Biochemist: The target is the GTPase HflX from Stieleria varia, possibly just one domain of it: MKVSESDVAGTRCIIAGLVSAKDKDAPQHIDEVEAMLTRLGATVVGRVVQRRGVSSAKKPGGVTKMNAPLRAATIIGAGKVDELAAMASDRQADTVIFVNPLKTSQESRLKEITGCRVLSLG

The starting antibody Fv, numbered sequentially along each chain, is: VH: QVQLVQSGAEVVKPGASVKVSCKASGYNIKNYNLHWVRQAPGQGLEWIGSIYPKEGTINYAQKFQGRATLTVDTSISTAYMELSRLRSDDTAVYYCTRGGGYPRQNFQVWGKGTTVTVSS VL: DIVMTQTPLSLSVTPGQPASISCKSSQSLVSELGTNFLSWYLQKPGQSPQSLIYKASKRASGVPDRFSGSGSGTDFTLKISRVEAEDVGVYYCGQTYKPPHTFGSGTKVEIK

Predicted starting complex, target first:
């Protein structure tokens, strides 16, 4: 999903989502997302990014498989969702920028838990 | 510091209109649902409606539909509630209150209220 | 419209003693996803309301832990474990499950 200045200018955002522990580009990607949001006029007030552990079983597409949701309802685990909600409250976030694709049901759950608007970059 | 600063007290005649302002500071008024709630003397709280400027969503309680008008001027971070065809039972303190980016979020921050007195 | 019924309407409490306030809704306030959209507010004398509890049991920022909320669906309770002088005022429950958002009639808490 493409994010425009009109979507995020003047917002207080948390970057959230799930990344594979074996994806060596994930830290750089999150930094680039933050820089882009900042350039568009957002204030990034935190990150809640869960690293999914990797299996020693290495099949073609292993990194892709390790990016699969930990939970159908929220993509990230229950503990991380609670952390996200607490951070949103504590830091006056109005928007969560989620780095993974979200189904409508997942978006709704995240909105309810966080009290925020939710946008997906996936 | 998040604050909602409301306009001063109003005395108006039955049949007239009143427009109450609510200036937001410490956050971007466009990104949160803003609600209006009134309290008649000695009474409880009554929800009037809400506005979410980011998406252009406005809701009114049925009792106020057609009489209340909610607007926001984001350039000056100010919300307005206009109530027309005033009656004596519209005498109340009118509050603006901020919810969240999600419509079901509770009323987190409250203005100090604007007293509107409808008097013949 | 969801009717919110609070009991008692008033409560006189000796300082340091517990207080309990009931709120019942005419419809369930729990979403399909398990969230209860029931909140508690305190209006101290001469002040606007302030948020105490949201989602039935979560304390708003800065609210002391002597305040706790419980309940689900249609039956909710606010408890104050030890009432202090600063807790005097009118307590309201309110629902944001669906518009029009509605409140209980209030419970006035006084110190004996």
């Amino acid at each position: 999903m493409k994010v425009s200045e009109s979507d995020v200018a003047g917002t207080r955002c948390i970057i959230a989502g799930l990344v594979s522990a074996k994806d060596k580009d994930a830290p750089q990607h999150i930094d680039e997302v933050e820089a882009m949001l900042t350039r568009l006029g957002a204030t990034v007030v935190g990150r809640v990014v869960q690293r999914r552990g990797v299996s020693s079983a290495k099949k073609p597409g292993g990194v892709t498989k390790m990016n699969a949701p930990l939970r159908a309802a929220t993509i990230i685990g229950a503990g991380k969702v609670d952390e996200l909600a607490a951070m949103a409250s504590d830091r006056q976030a109005d928007t969560v920028i989620f780095v993974n694709p979200l189904k409508t049901s997942q978006e709704s759950r995240l909105k309810e838990i966080t009290g925020c608007r939710v946008l997906s970059l996936g | 510091q998040v604050q909602l600063v409301q306009s001063g007290a109003e005395v108006v005649k039955p049949g007239a209109s009143v427009k109450v302002s609510c200036k937001a500071s410490g956050y971007n008024i466009k990104n949160y649902n803003l609600h209006w709630v009134r309290q008649a003397p000695g009474q409880g709280l009554e929800w009037i409606g809400s506005i979410y400027p980011k998406e252009g969503t406005i809701n009114y309680a049925q009792k106020f539909q057609g009489r209340a008008t909610l607007t926001v001027d984001t350039s000056i971070s100010t919300a307005y509630m206009e109530l027309s065809r005033l009656r004596s039972d519209d005498t109340a303190v009118y509050y603006c209150t901020r919810g969240g980016g999600y419509p079901r979020q509770n009323f987190q921050v409250w203005g100090k209220g604007t007293t509107v007195t409808v008097s013949s | 419209d969801i009717v919110m019924t609070q009991t008692p309407l008033s409560l006189s409490v000796t300082p340091g003693q517990p207080a309990s306030i009931s709120c019942k809704s005419s419809q369930s306030l729990v979403s399909e996803l398990g969230t209860n959209f029931l909140s508690w507010y305190l209006q101290k004398p001469g002040q606007s309301p302030q948020s105490l509890i949201y989602k039935a049991s979560k304390r708003a920022s800065g609210v002391p832990d002597r305040f706790s909320g419980s309940g689900s669906g249609t039956d909710f309770t606010l408890k104050i474990s030890r009432v202090e002088a600063e807790d005097v005022g009118v307590y309201y429950c309110g629902q944001t499950y669906k518009p029009p958002h509605t409140f209980g009639s209030g419970t006035k808490v006084e110190i004996k």

Structural biologist: Every structure and change in binding here is computed, not measured.

Biochemist: Light-chain S31, in CDR-L1, hydrogen-bonds to target E112. Is S31K predicted to make this antibody a better binder?

Structural biologist: No, a far worse one by prediction, with no reliable pose. Lysine complements glutamate's charge, but may be too long for a spot serine fits.

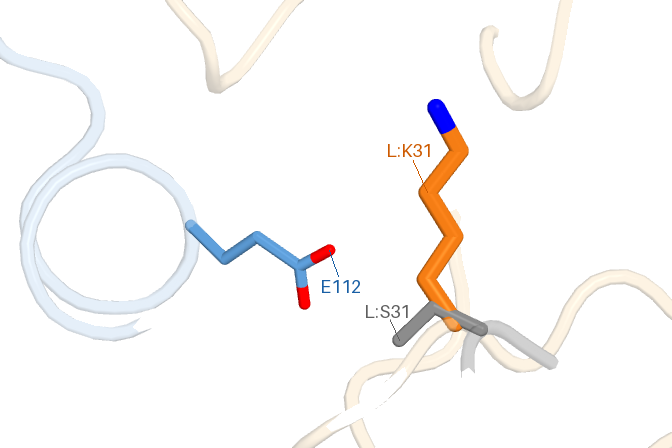
Light-chain S31K overlaid on the starting pose near target E112, with the old side chain gray, the new orange and target residues blue. Dashes in these pictures mark polar contacts in a single prediction; the text counts only contacts that most of the models share.

Biochemist: Heavy-chain G101, in CDR-H3, shares a backbone hydrogen bond with target G115, and light-chain L33, in CDR-L1, rests against target R109 and E112. Would you expect G101A with L33Y to bind less well?

Structural biologist: No, better binding is predicted, so this candidate becomes the template. A101 meets target C116, while Y33 extends to target S108 and hydrogen-bonds through the backbone with R109. Added packing seems to outweigh losing heavy-chain R98's hydrogen bond to target Q92 and heavy-chain R104's salt bridge to E112. Neither mutation can take sole credit.

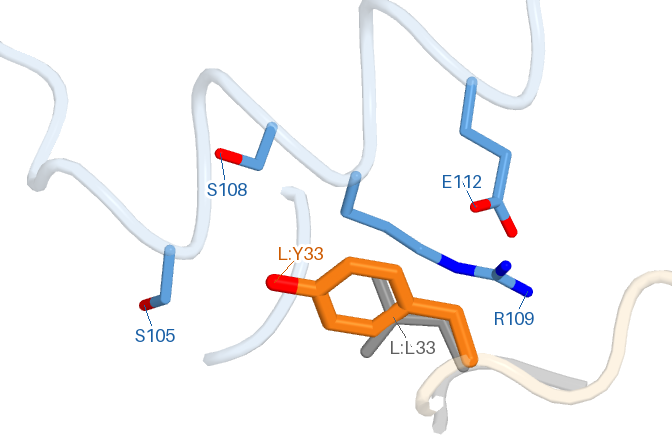
Light-chain L33Y with target S105, S108, R109 and E112.

Biochemist: Heavy-chain N31, in CDR-H1, hydrogen-bonds to target D94 and the G10 backbone; heavy-chain Q105, in CDR-H3, touches target G115. N31G with Q105D: gain, loss or wash?

Structural biologist: A large predicted loss, with no trustworthy complex. Glycine lacks asparagine's bonding amide, and aspartate adds charge near an acidic patch; either could be responsible.

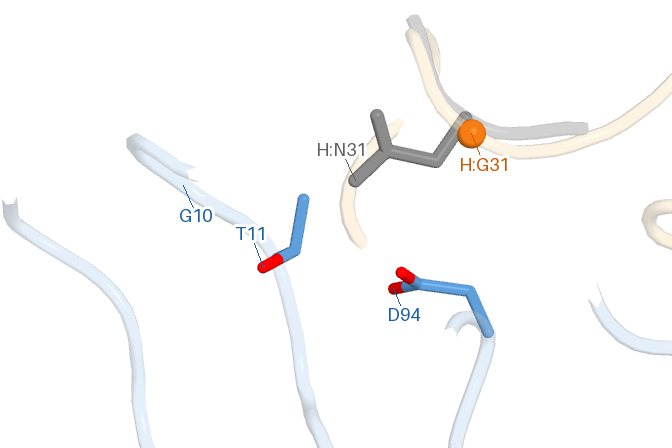
Heavy-chain N31G overlaid on the template's pose near target G10, T11 and D94.

Biochemist: Light-chain Y33 lies along the target helix at S108, R109 and E112. Would Y33M be worth keeping?

Structural biologist: No, modelled binding declines. Methionine touches the same residues without the backbone bond to R109. A flexible chain probably covers the helix less well than a flat ring.

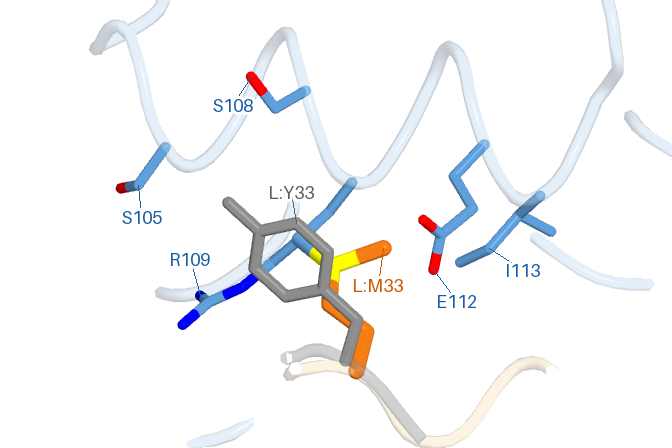
Light-chain Y33M with target S108, R109, E112 and their neighbors.

Biochemist: Heavy-chain Y32, in CDR-H1, leans on target D94. Heavy-chain Y102, in CDR-H3, contacts target K111, E112 and G115. Would Y32R with Y102F help or hurt?

Structural biologist: They are predicted to hurt badly, leaving the pose uncertain. One mutation trades a ring for a flexible charge and the other removes a hydroxyl; their effects can't be separated.

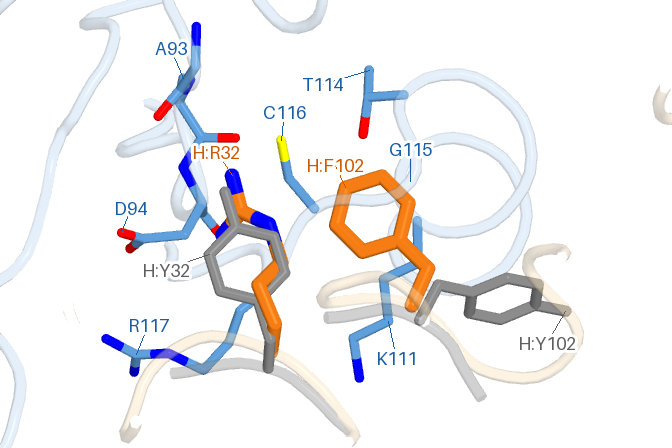
Heavy-chain Y32R and Y102F overlaid on the template's pose near target D94, K111 and G115.

Biochemist: Is predicted binding lower or higher after heavy-chain Y32F alone, at that same D94 contact?

Structural biologist: Higher, as computed, and this is the new template. The ring stays against D94, heavy-chain R98 regains its hydrogen bond to target Q92, and heavy-chain framework residue V2 now touches Q92 too. Shedding the hydroxyl may let these neighbors settle closer.

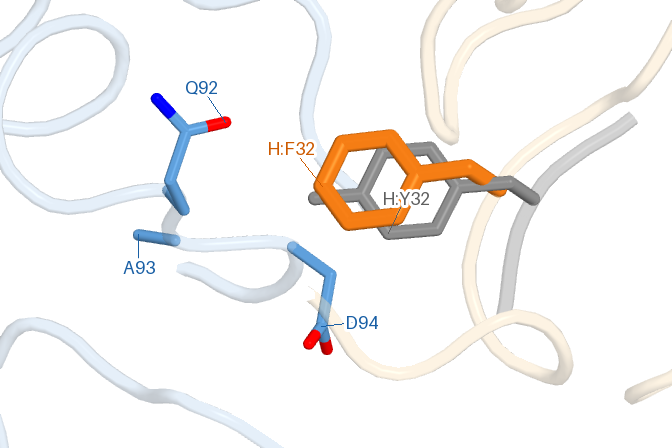
Heavy-chain Y32F with target Q92, A93 and D94.

Biochemist: Heavy-chain E55, in CDR-H2, only grazes target R117. Is E55R expected to make a better binder?

Structural biologist: No, a much worse one in the predictions, with no convincing placement. Arginine probably turns a loose attraction to R117 into repulsion, especially with heavy-chain K54 already nearby.

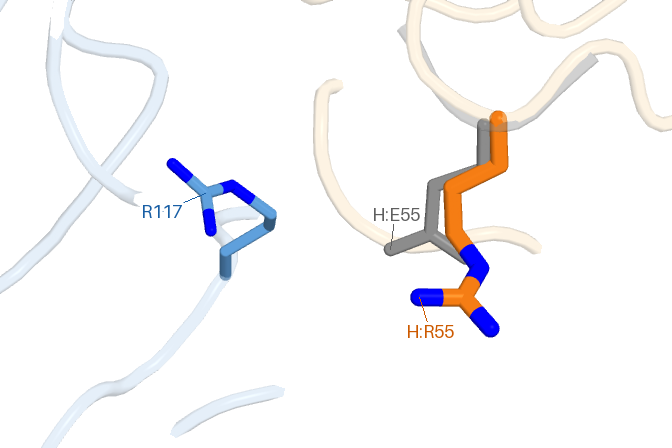
Heavy-chain E55R overlaid on the template's pose near target R117.

Biochemist: Heavy-chain N28, in CDR-H1, hydrogen-bonds to the target's G10 backbone. Heavy-chain A101 sits against target D94 and C116, backbone-bonded to G115. Is N28D with A101V expected to bind less well than the template?

Structural biologist: Yes, it is predicted to bind far less well, and no dependable pose emerges. Aspartate lacks asparagine's hydrogen-bond donor, and branched valine may crowd the target loop. Either might be enough.

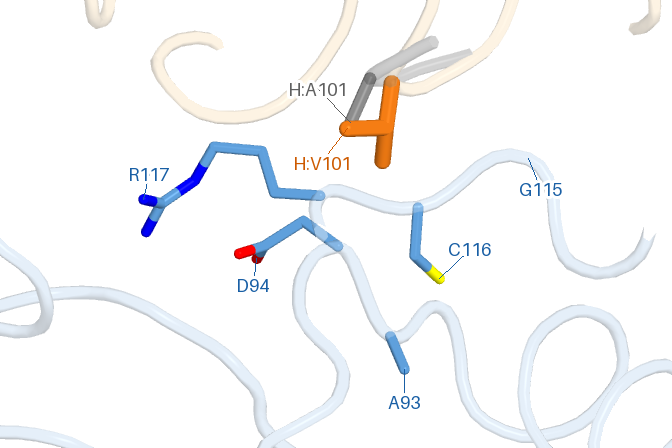
Heavy-chain A101V overlaid on the template's pose near target D94, G115 and C116.

Biochemist: Heavy-chain R98, at the base of CDR-H3, hydrogen-bonds to target Q92. Quick check on R98Y: gain, loss or wash?

Structural biologist: A large computed loss. Tyrosine makes no lasting contact with the target. Arginine's reach and hydrogen-bond donors seem to suit Q92, and it may also support the loop's shape.

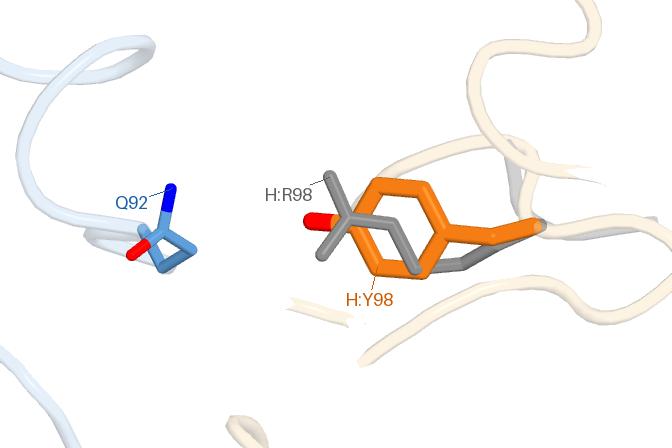
Heavy-chain R98Y with target Q92.

Biochemist: In this template, light-chain Y33 spans target S105, S108, R109 and E112. Would Y33D be worth adopting?

Structural biologist: No, predicted binding falls sharply and the antibody finds no clear position. Aspartate gives up the ring's surface and probably repels E112.

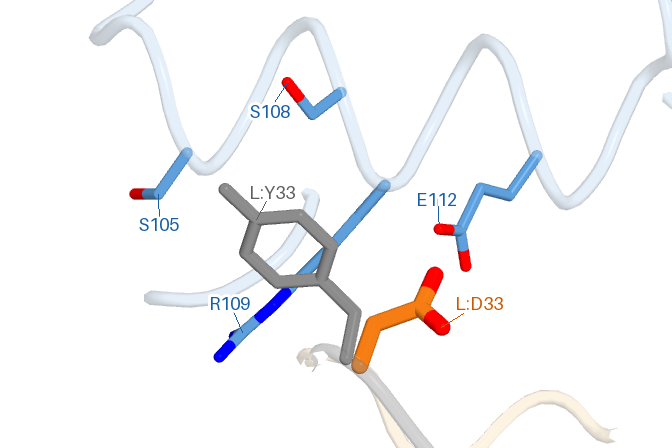
Light-chain Y33D overlaid on the template's pose near target S105, S108, R109 and E112.

Biochemist: Would light-chain Y33L, restoring the original residue against that helix, help or hurt?

Structural biologist: It is expected to hurt greatly. Leucine touches S108, R109 and E112 and makes a backbone hydrogen bond with R109, but misses S105. That suggests the ring's coverage matters more than that bond.

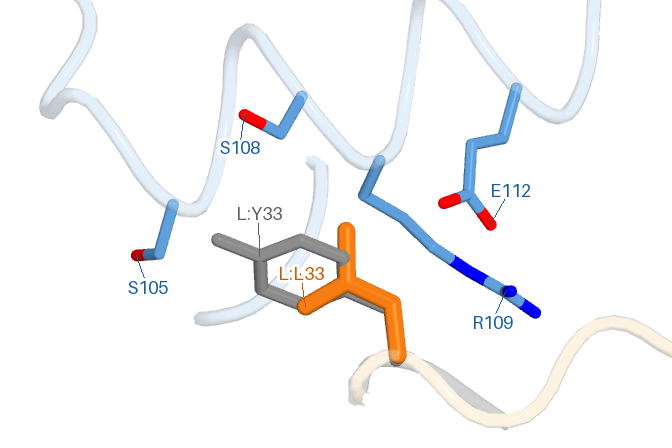
Light-chain Y33L with target S105, S108, R109 and E112.

Biochemist: Take heavy-chain A101, against target D94 and C116, and light-chain S31, bonded to target E112. Is modelled binding lower or higher after A101W with S31D?

Structural biologist: Far lower by prediction, with no credible arrangement. Tryptophan may not fit, and aspartate would face E112's like charge; the blame can't be divided.

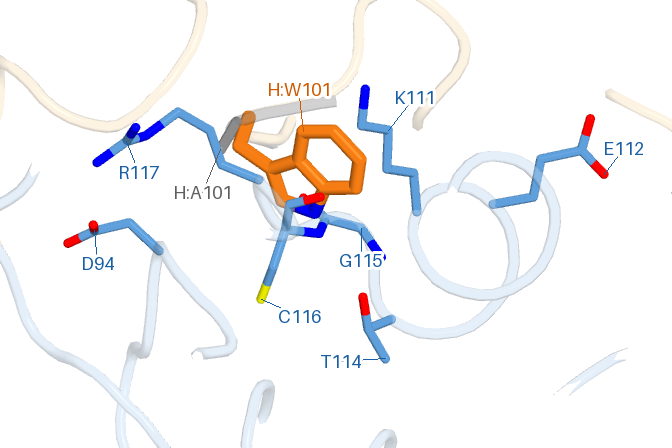
Heavy-chain A101W overlaid on the template's pose near target D94, G115 and C116.

Biochemist: Heavy-chain K54, in CDR-H2, lies against target R117, although both are positive. Is K54E predicted to make a better binder?

Structural biologist: No, a worse one as modelled, even though glutamate forms a salt bridge with R117. The contacts don't explain this. Perhaps lysine's packing against R117 is worth more than an exposed ion pair.

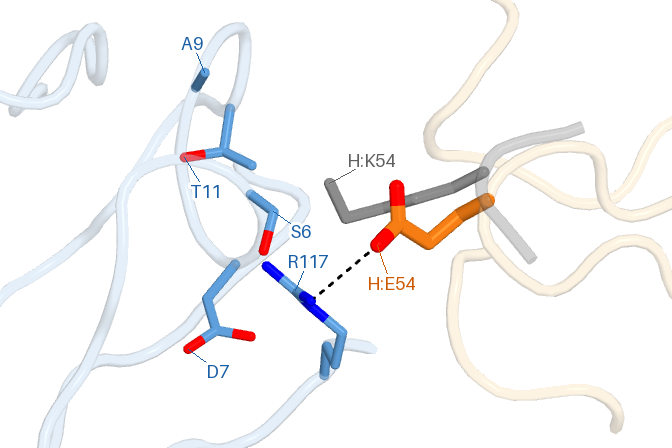
Heavy-chain K54E with target S6, D7 and R117.

Biochemist: Heavy-chain G100, in CDR-H3, hardly reaches target G115. Would you expect G100A to bind less well?

Structural biologist: No, stronger binding is expected, and it becomes the template. The new methyl rests on G115, whose lack of a side chain leaves its backbone accessible. Alanine may also stiffen CDR-H3.

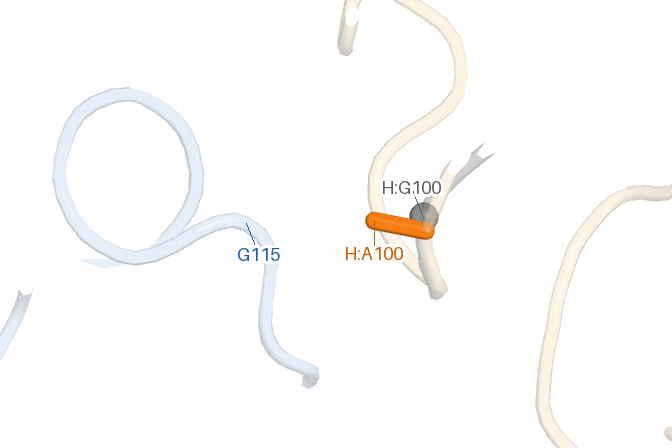
Heavy-chain G100A with target G115.

Biochemist: Light-chain Y33 still covers the helix from target S105 to E112. Y33N: gain, loss or wash?

Structural biologist: A heavy predicted loss, without a settled pose. Asparagine is neutral, so aspartate's trouble was probably about lost surface as well as charge.

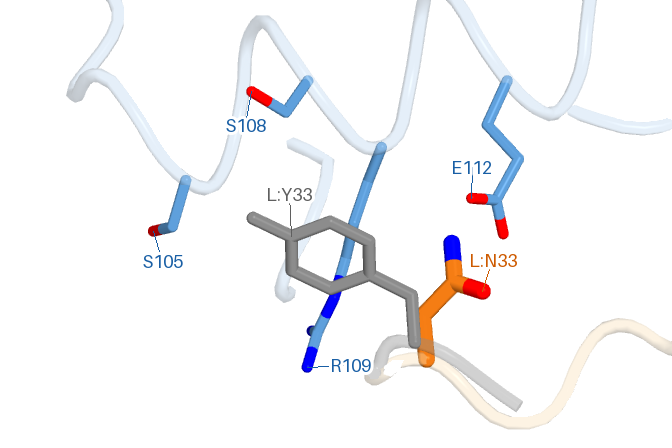
Light-chain Y33N overlaid on the template's pose near target S105, S108, R109 and E112.

Biochemist: Heavy-chain A101 touches target C116 and shares a backbone bond with G115. Would reverting it, A101G, be worth keeping?

Structural biologist: No, computed binding drops steeply. The backbone bond survives, but the C116 contact goes. This isolates the methyl, which probably both fills space and restrains the loop.

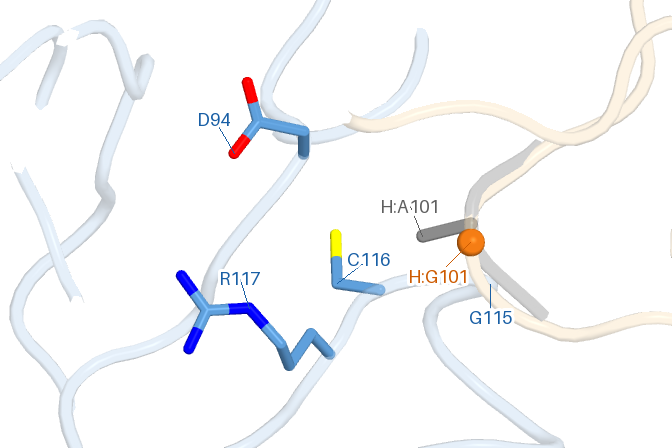
Heavy-chain A101G with target D94, G115, C116 and R117.

Biochemist: Would light-chain Y33K help or hurt, replacing the ring that lies over target R109 and E112?

Structural biologist: It is predicted to hurt severely, giving no reliable complex. Lysine could pair with E112, but it may repel R109 and offers no flat face.

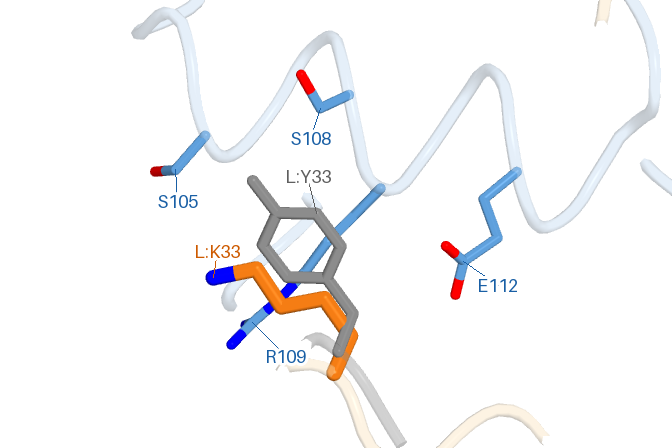
Light-chain Y33K overlaid on the template's pose near target S105, S108, R109 and E112.

Biochemist: Which design comes out best overall?

Structural biologist: The one carrying heavy-chain Y32F, G100A and G101A with light-chain L33Y. It is predicted to bind far better than the start, with a confidently modelled interface: VH: QVQLVQSGAEVVKPGASVKVSCKASGYNIKNFNLHWVRQAPGQGLEWIGSIYPKEGTINYAQKFQGRATLTVDTSISTAYMELSRLRSDDTAVYYCTRGAAYPRQNFQVWGKGTTVTVSS VL: DIVMTQTPLSLSVTPGQPASISCKSSQSLVSEYGTNFLSWYLQKPGQSPQSLIYKASKRASGVPDRFSGSGSGTDFTLKISRVEAEDVGVYYCGQTYKPPHTFGSGTKVEIK

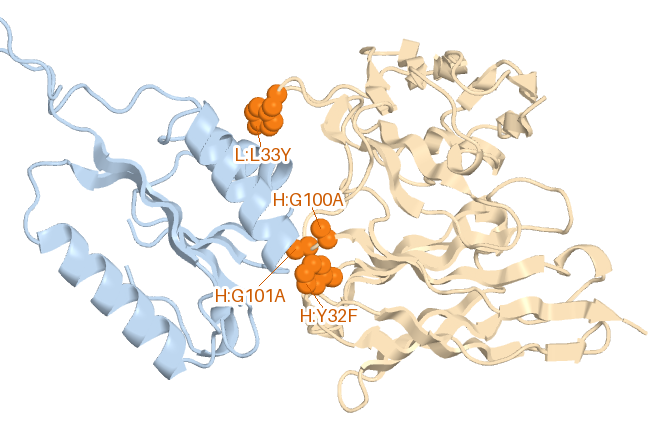
The final complex, with the target pale blue, the antibody pale orange and the changed side chains as orange spheres.

Biochemist: So what does this target want from a binder?

Structural biologist: The predictions favor close, shape-matched packing. On the target's S105–E112 helix, they prefer tyrosine at light-chain 33 over every alternative tried. Target E112 takes hydrogen bonds from small light-chain S31 and T35, with light-chain F37 and K55 and heavy-chain Y102 around it. The target's G115–C116 loop suits alanine at heavy-chain 100 and 101, where glycine offers too little; larger residues at 101 fared badly, though only in paired mutations. Around target Q92 and D94, the predictions favor heavy-chain F32 and R98, while heavy-chain N28 and N31 hold the target's G10 backbone.

They discourage relying on charge pairing alone: lysine beside target E112 and heavy-chain K54E beside target R117 both lower predicted binding. Near R117, they favor keeping heavy-chain K54 and E55 and avoiding further positive charge.